Client: A phenylalanine stands out among the leucines and isoleucines of my target's last helix. The target is a DUF4214 domain-containing protein from Acinetobacter: MTTLINIPKMLQYWGTPFVTILYRCFLNREPDPEGLKYYLGRLEQGIDRLTIIEQMLKSAETKLHFNQKDLTLIRLDVQRLKALSISGYLPVVRLFSTSMPKNQRILMNRLTELQFKLESNDIPKREHFLSTHSISFEKLKLVRNKNIKSLPLATATLNDKEQKLFNEIIKQL

My starting minibinder, the first template, is: ELEELFRRLLKIGRELRAKFKDNPDSPEYEIVVDVFAAAAASFFSFYSSGGGGADEEEREELKEELEDVIEDFEELLEAA

The two are predicted to dock like this:
């Protein structure tokens, strides 16, 4: 049985909701007060949420809830999302907060904390984020294929060694 | 160095693709294809800006991401 986590759904949340979802998804429990304070502190410093997810994925407690293969697939899903944000060419990257400047991430976390204090809430349960498949979205596949077709086969900015390596990577697509 | 990491990723990715070639709908095969597409885009973006246009922090981030992916690919290959 494959048990994966829908990382894009987690990235729709900020502040306390995000930290609560992090604990529910990976540790199957509510955050303790010290854990909540710790991760909220990291969010207030502008640390991106994918980095925080990576930190949680490395924890010993997370390993108790996932087999190694599923955990590896979840870590690779996070790497795919980070790599997409590096490219800068994908519309789907704009939907993920990791492409947002640090100051905007800090603002989103502060606004969410204020809103959460005013009207406490409906933080979705773990089941909302469960998946049986790695990220395999029709839109991601279409955007990936479009990006592959738009990549130049040769470019004046690459030297001979760089061009050869680029060509080897492209052949694997 | 980034070139060596890209070559290492290429080598282990080829091994993963060969191992899962009969299951192209598997998450393992899909991830390998997506990572190669992302690597091509990252390589082009980094080197087409002159290589020297990227600051040291961006270079180190890309290096760390490549090392993480290579480690996960190695784990995935061993688990298969």
């Amino acid at each position: 049985m494959t048990t994966l986590i829908n990382i894009p759904k987690m990235l729709q949340y900020w502040g306390t909701p995000f930290v609560t979802i992090l604990y529910r998804c990976f540790l199957n429990r509510e955050p303790d007060p010290e854990g909540l304070k710790y991760y909220l502190g990291r969010l207030e410093q502008g640390i991106d949420r994918l980095t925080i997810i990576e930190q949680m994925l490395k924890s010993a407690e997370t390993k108790l809830h996932f087999n190694q293969k599923d955990l590896t697939l979840i870590r690779l899903d996070v790497q795919r999302l980070k790599a997409l944000s590096i490219s800068g060419y994908l519309p789907v990257v704009r939907l993920f907060s990791t492409s947002m400047p640090k100051n905007q991430r800090i603002l989103m976390n502060r606004l969410t904390e204020l809103q959460f204090k005013l009207e406490s809430n409906d933080i979705p349960k773990r089941e909302h984020f469960l998946s049986t498949h790695s990220i395999s979205f029709e839109k991601l596949k279409l955007v990936r294929n479009k990006n592959i077709k738009s990549l130049p086969l040769a470019t004046a900015t690459l030297n001979d060694k760089e061009q050869k390596l680029f060509n080897e990577i492209i052949k694997q697509l | 160095e980034l070139e060596e990491l890209f070559r290492r990723l290429l080598k282990i990715g080829r091994e993963l693709r060969a191992k899962f070639k009969d299951n192209p709908d598997s998450p393992e095969y899909e991830i390998v294809v997506d990572v190669f597409a992302a690597a091509a885009a990252s390589f082009f973006s980094f080197y087409s800006s002159g290589g020297g246009g990227a600051d040291e922090e961006e270079r180190e981030e890309l290096k760390e991401e490549l090392e993480d992916v290579i480690e996960d690919f190695e784990e995935l290959l061993e688990a298969a």

Consultant: That residue is the target's F166. Every structure and binding verdict here is computed, not measured.

Client: How would you classify R7Q/L10V, in the binder's first helix?

Consultant: The template has no reliable pose, so neither residue has known partners. The prediction is neutral, and the mutant's placement is just as uncertain.

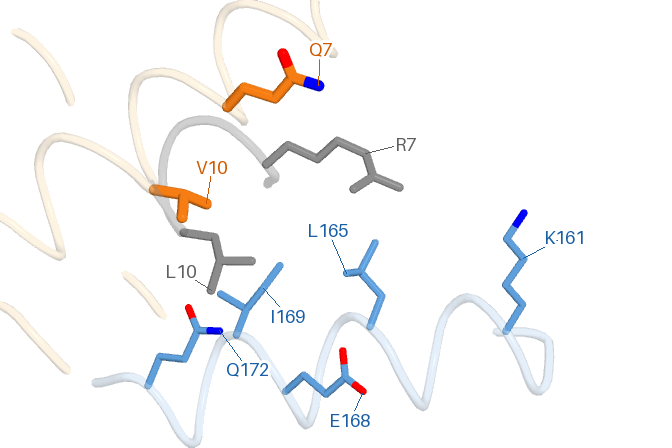
R7Q/L10V near target L165, E168 and I169, with old side chains gray, new ones orange and target residues blue. Only one of the repeated predictions is pictured each time, with dashes for its possible hydrogen bonds; the text follows the consensus of the predictions, so the two can differ.

Client: Does I31L/A39S, in the second helix, make it a weaker binder?

Consultant: Again the old contacts are unknown. No, predicted binding is about unchanged. L31 lies against target L73, L76, D77 and R80, while S39 finds no consistent partner. The template stays.

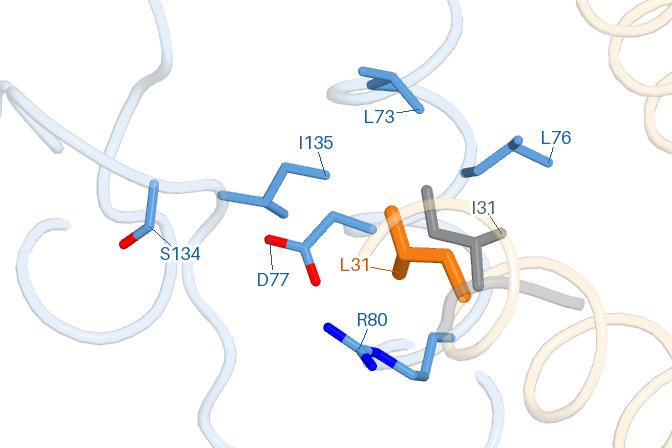
I31L beside target L73, L76, D77 and R80.

Client: E3Y/A41M, one replacement in each of those helices: keep or toss?

Consultant: Neither old residue can be placed on the target. Keep; predicted binding improves, making this the template. Y3 rests against target K161 and L165 and hydrogen-bonds to the K161 backbone, while M41 reaches target L151. Added nonpolar surface probably helps anchor the binder, though the credit can't be divided.

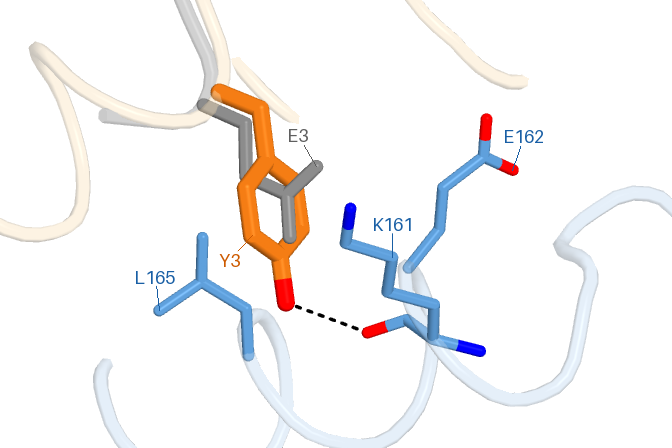
E3Y beside target K161, E162 and L165.

Client: What happens if we go with F44E/D68L?

Consultant: F44 contacts target L151, P152, T155 and F166; D68, in the third helix, sits near the like-charged target E54. Predicted binding hardly moves, so we pass. E44 retains most of those neighbors, L68 only grazes the target, and Y3 loses its hydrogen bond as Y47 gains one. Gains and losses may cancel.

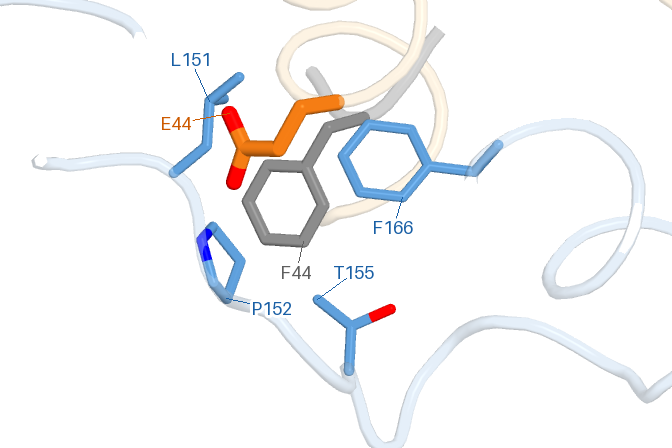
F44E with target L151, P152, T155 and F166.

Client: Is F6W likely to gain or lose affinity?

Consultant: F6 just brushes target L165 and I169. The mutant is predicted to lose affinity and has no dependable pose. Perhaps the larger ring doesn't fit at this edge.

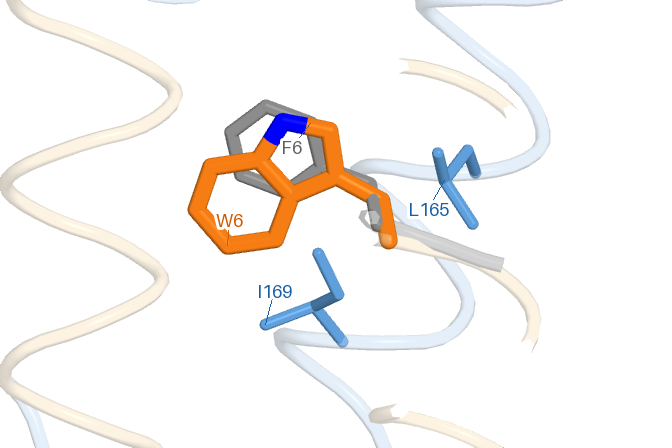
F6W near target L165 and I169.

Client: Would R14N/V69L make the binder better?

Consultant: R14 forms a salt bridge with target E168 and touches Q172; V69 meets target Q79. Probably not; it looks far worse in the model, with no settled pose. Short, uncharged N14 cannot make that bridge, but L69 could also be responsible.

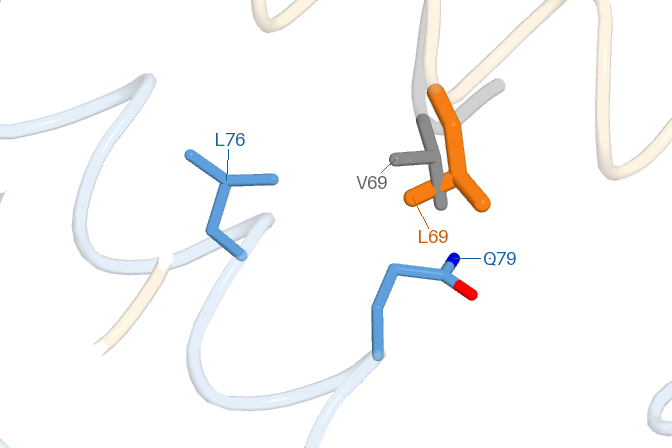
V69L near target L76 and Q79.

Client: How would you classify A40G/F43I?

Consultant: A40 lightly touches target L151, F166, I169 and I170, and F43 lies against target E162, L165 and F166. Affinity-reducing, by prediction, and the pose becomes uncertain. Glycine may loosen the helix, or isoleucine may cover the patch less well than a ring.

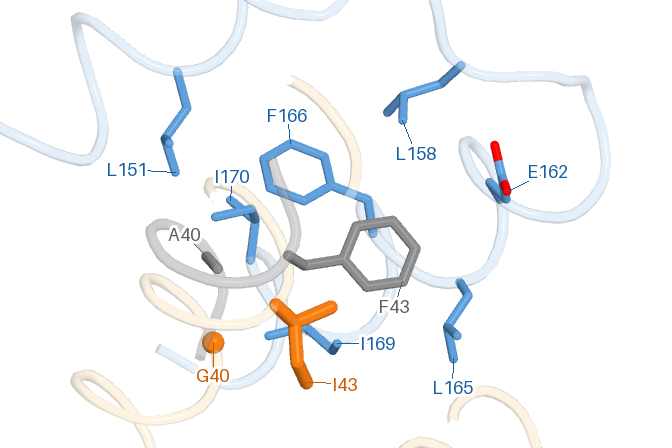
A40G/F43I facing target L165, F166, I169 and I170.

Client: Does Y47M weaken binding?

Consultant: Y47 leans on target E162. Yes, predicted binding is weaker, with no trustworthy pose. This lone replacement suggests that the tyrosine's ring or hydroxyl matters.

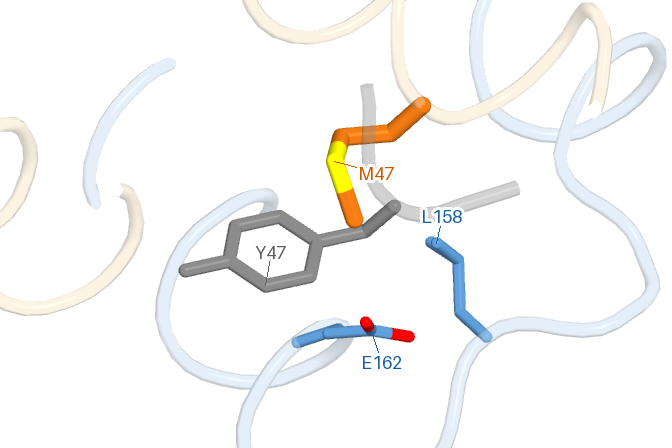
Y47M near target L158 and E162.

Client: V33I/Y47V: keep or toss?

Consultant: V33 touches target R144, and Y47 target E162. Toss; predicted binding worsens and the placement is unclear. That fits a need for the tyrosine, although I33 may contribute.

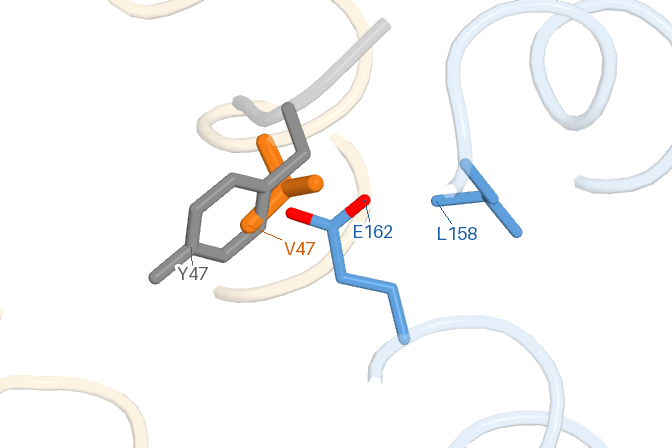
Y47V near target L158 and E162.

Client: What happens with L10M/F43Y?

Consultant: L10 nestles against target E168, I169 and Q172, and F43 against target E162, L165 and F166. Predicted binding gets weaker, again without a reliable pose. A hydroxyl may suit that largely oily patch poorly, but neither replacement of F43 comes alone.

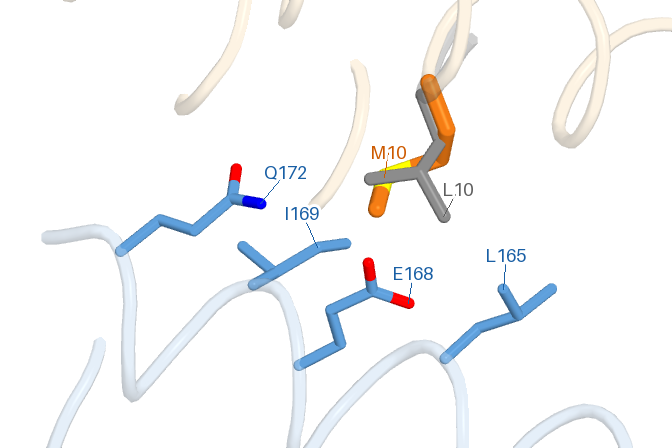
L10M near target E168, I169 and Q172.

Client: Is D72L likely to gain or lose affinity?

Consultant: D72 forms a salt bridge with target R75 and touches target L76. It is predicted to gain, and becomes the template. L72 lies along target R75, L76 and Q79, while binder D68 picks up a bridge to target K58. Covering a leucine and the carbon stems of its neighbors seems worth more than the original charge pair.

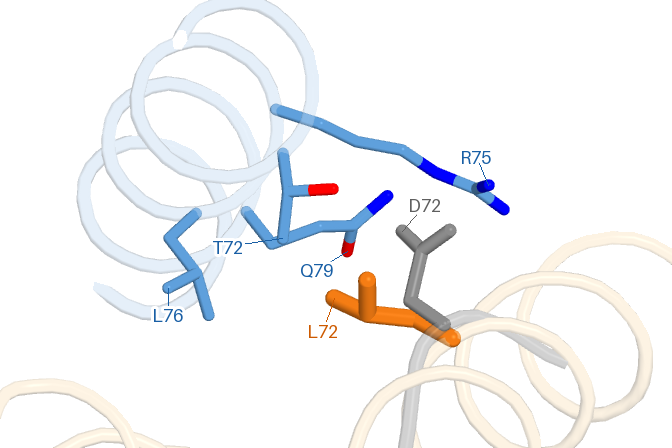
D72L with target R75, L76 and Q79.

Client: Would D34N/E58I make the binder better?

Consultant: D34 bridges to target R80 and R144; E58 skims target V93. Probably not; the prediction is worse. The binder shifts, N34 meets target L140, and I58 only grazes target I86. Losing both bridges may be the cost, but the shift clouds that reading.

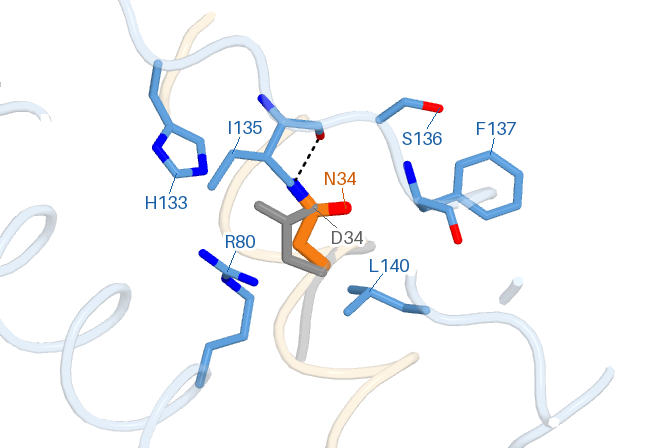
D34N near target R80 and L140, with the old binder laid onto the new pose.

Client: How would you classify E58I/A79E?

Consultant: E58 skims target V93, and A79 has no regular partner. Affinity-reducing in the model. The pose moves, bringing I58 against target Y89 and E79 faintly against target Q68 and T72. Binder E30 loses its bridge to target R144, but the contacts give no clear explanation.

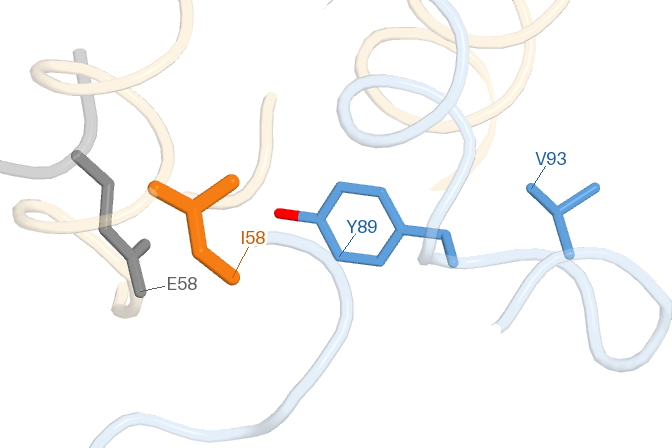
E58I near target Y89 and V93.

Client: Does E58I/E65N weaken binding?

Consultant: Besides that light E58 contact, E65 touches target F96 and hydrogen-bonds to its backbone. No, predicted binding is far stronger, and this becomes the template. In a shifted pose, I58 meets target Y89, while N65 touches target A83 and hydrogen-bonds to both the backbone and side chain of target Q79. Binder E28 also bridges to target K69. Since the other E58I mutants fare worse, the short amide of N65 looks important, though it may need I58.

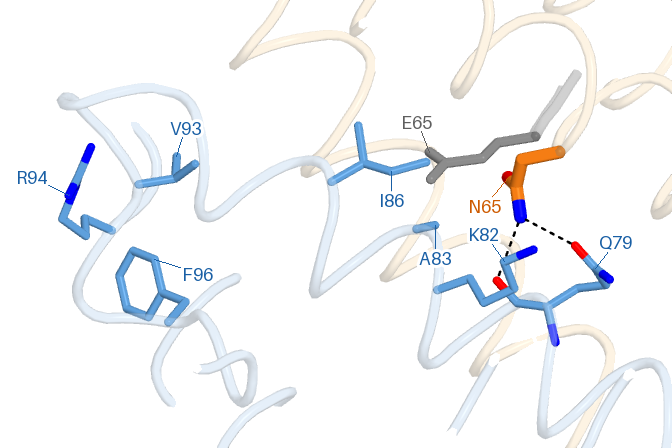
E65N with target Q79, A83 and F96.

Client: F44Y: keep or toss?

Consultant: F44 now contacts target T155 and F166. Either; predicted binding is essentially unaffected, so the template stays. Y44 touches target Y89, L151 and F166, while binder S48 loses a hydrogen bond to target T157. The position seems tolerant.

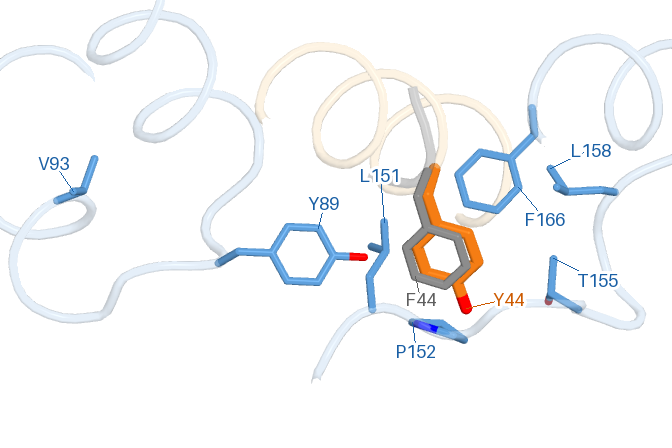
F44Y among target Y89, L151 and F166.

Client: What happens with D34N/F44Y?

Consultant: D34 touches target R80 and bridges to R144; F44 meets target T155 and F166. Nothing really; predicted binding is roughly unchanged. N34 hydrogen-bonds to target R144, binder E30 regains its bridge there, and Y44 contacts target L158 and F166. That compensation may make the charge at 34 dispensable in this pose.

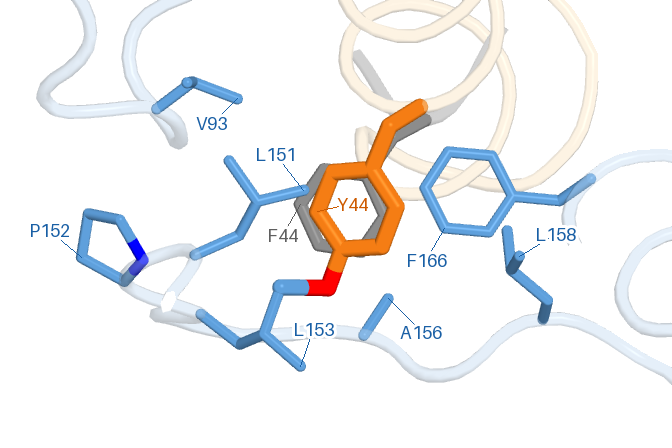
F44Y near target L158 and F166.

Client: Which design is best overall?

Consultant: The one carrying E3Y/A41M/E58I/E65N/D72L, predicted to bind far better than the start, with a confidently modelled interface: ELYELFRRLLKIGRELRAKFKDNPDSPEYEIVVDVFAAAAMSFFSFYSSGGGGADEEIREELKENLEDVIELFEELLEAA

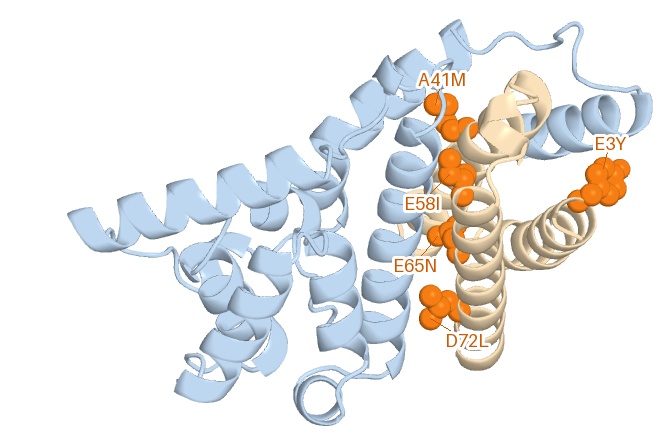
The final complex, with the target pale blue, the binder pale orange and side chains that differ from the start as orange spheres.

Client: So what does this target want?

Consultant: The predictions favor aromatic side chains at binder positions 3, 43 and 47, along the target helix bearing K161, E162, L165 and F166, with L10 and R14 further along by Q172. They favor nonpolar residues on other patches: M41 on target L84, V93 and L151, I58 on target Y89, and L72 on target L76. Position 65 appears to suit a short amide that hydrogen-bonds to target Q79.

Positions 44 and 34 look more forgiving. The predictions argue against tryptophan at 6 and against giving up Y47. Replacing R14 or F43, or introducing I58 without N65, also looks risky, though that evidence comes only from paired replacements.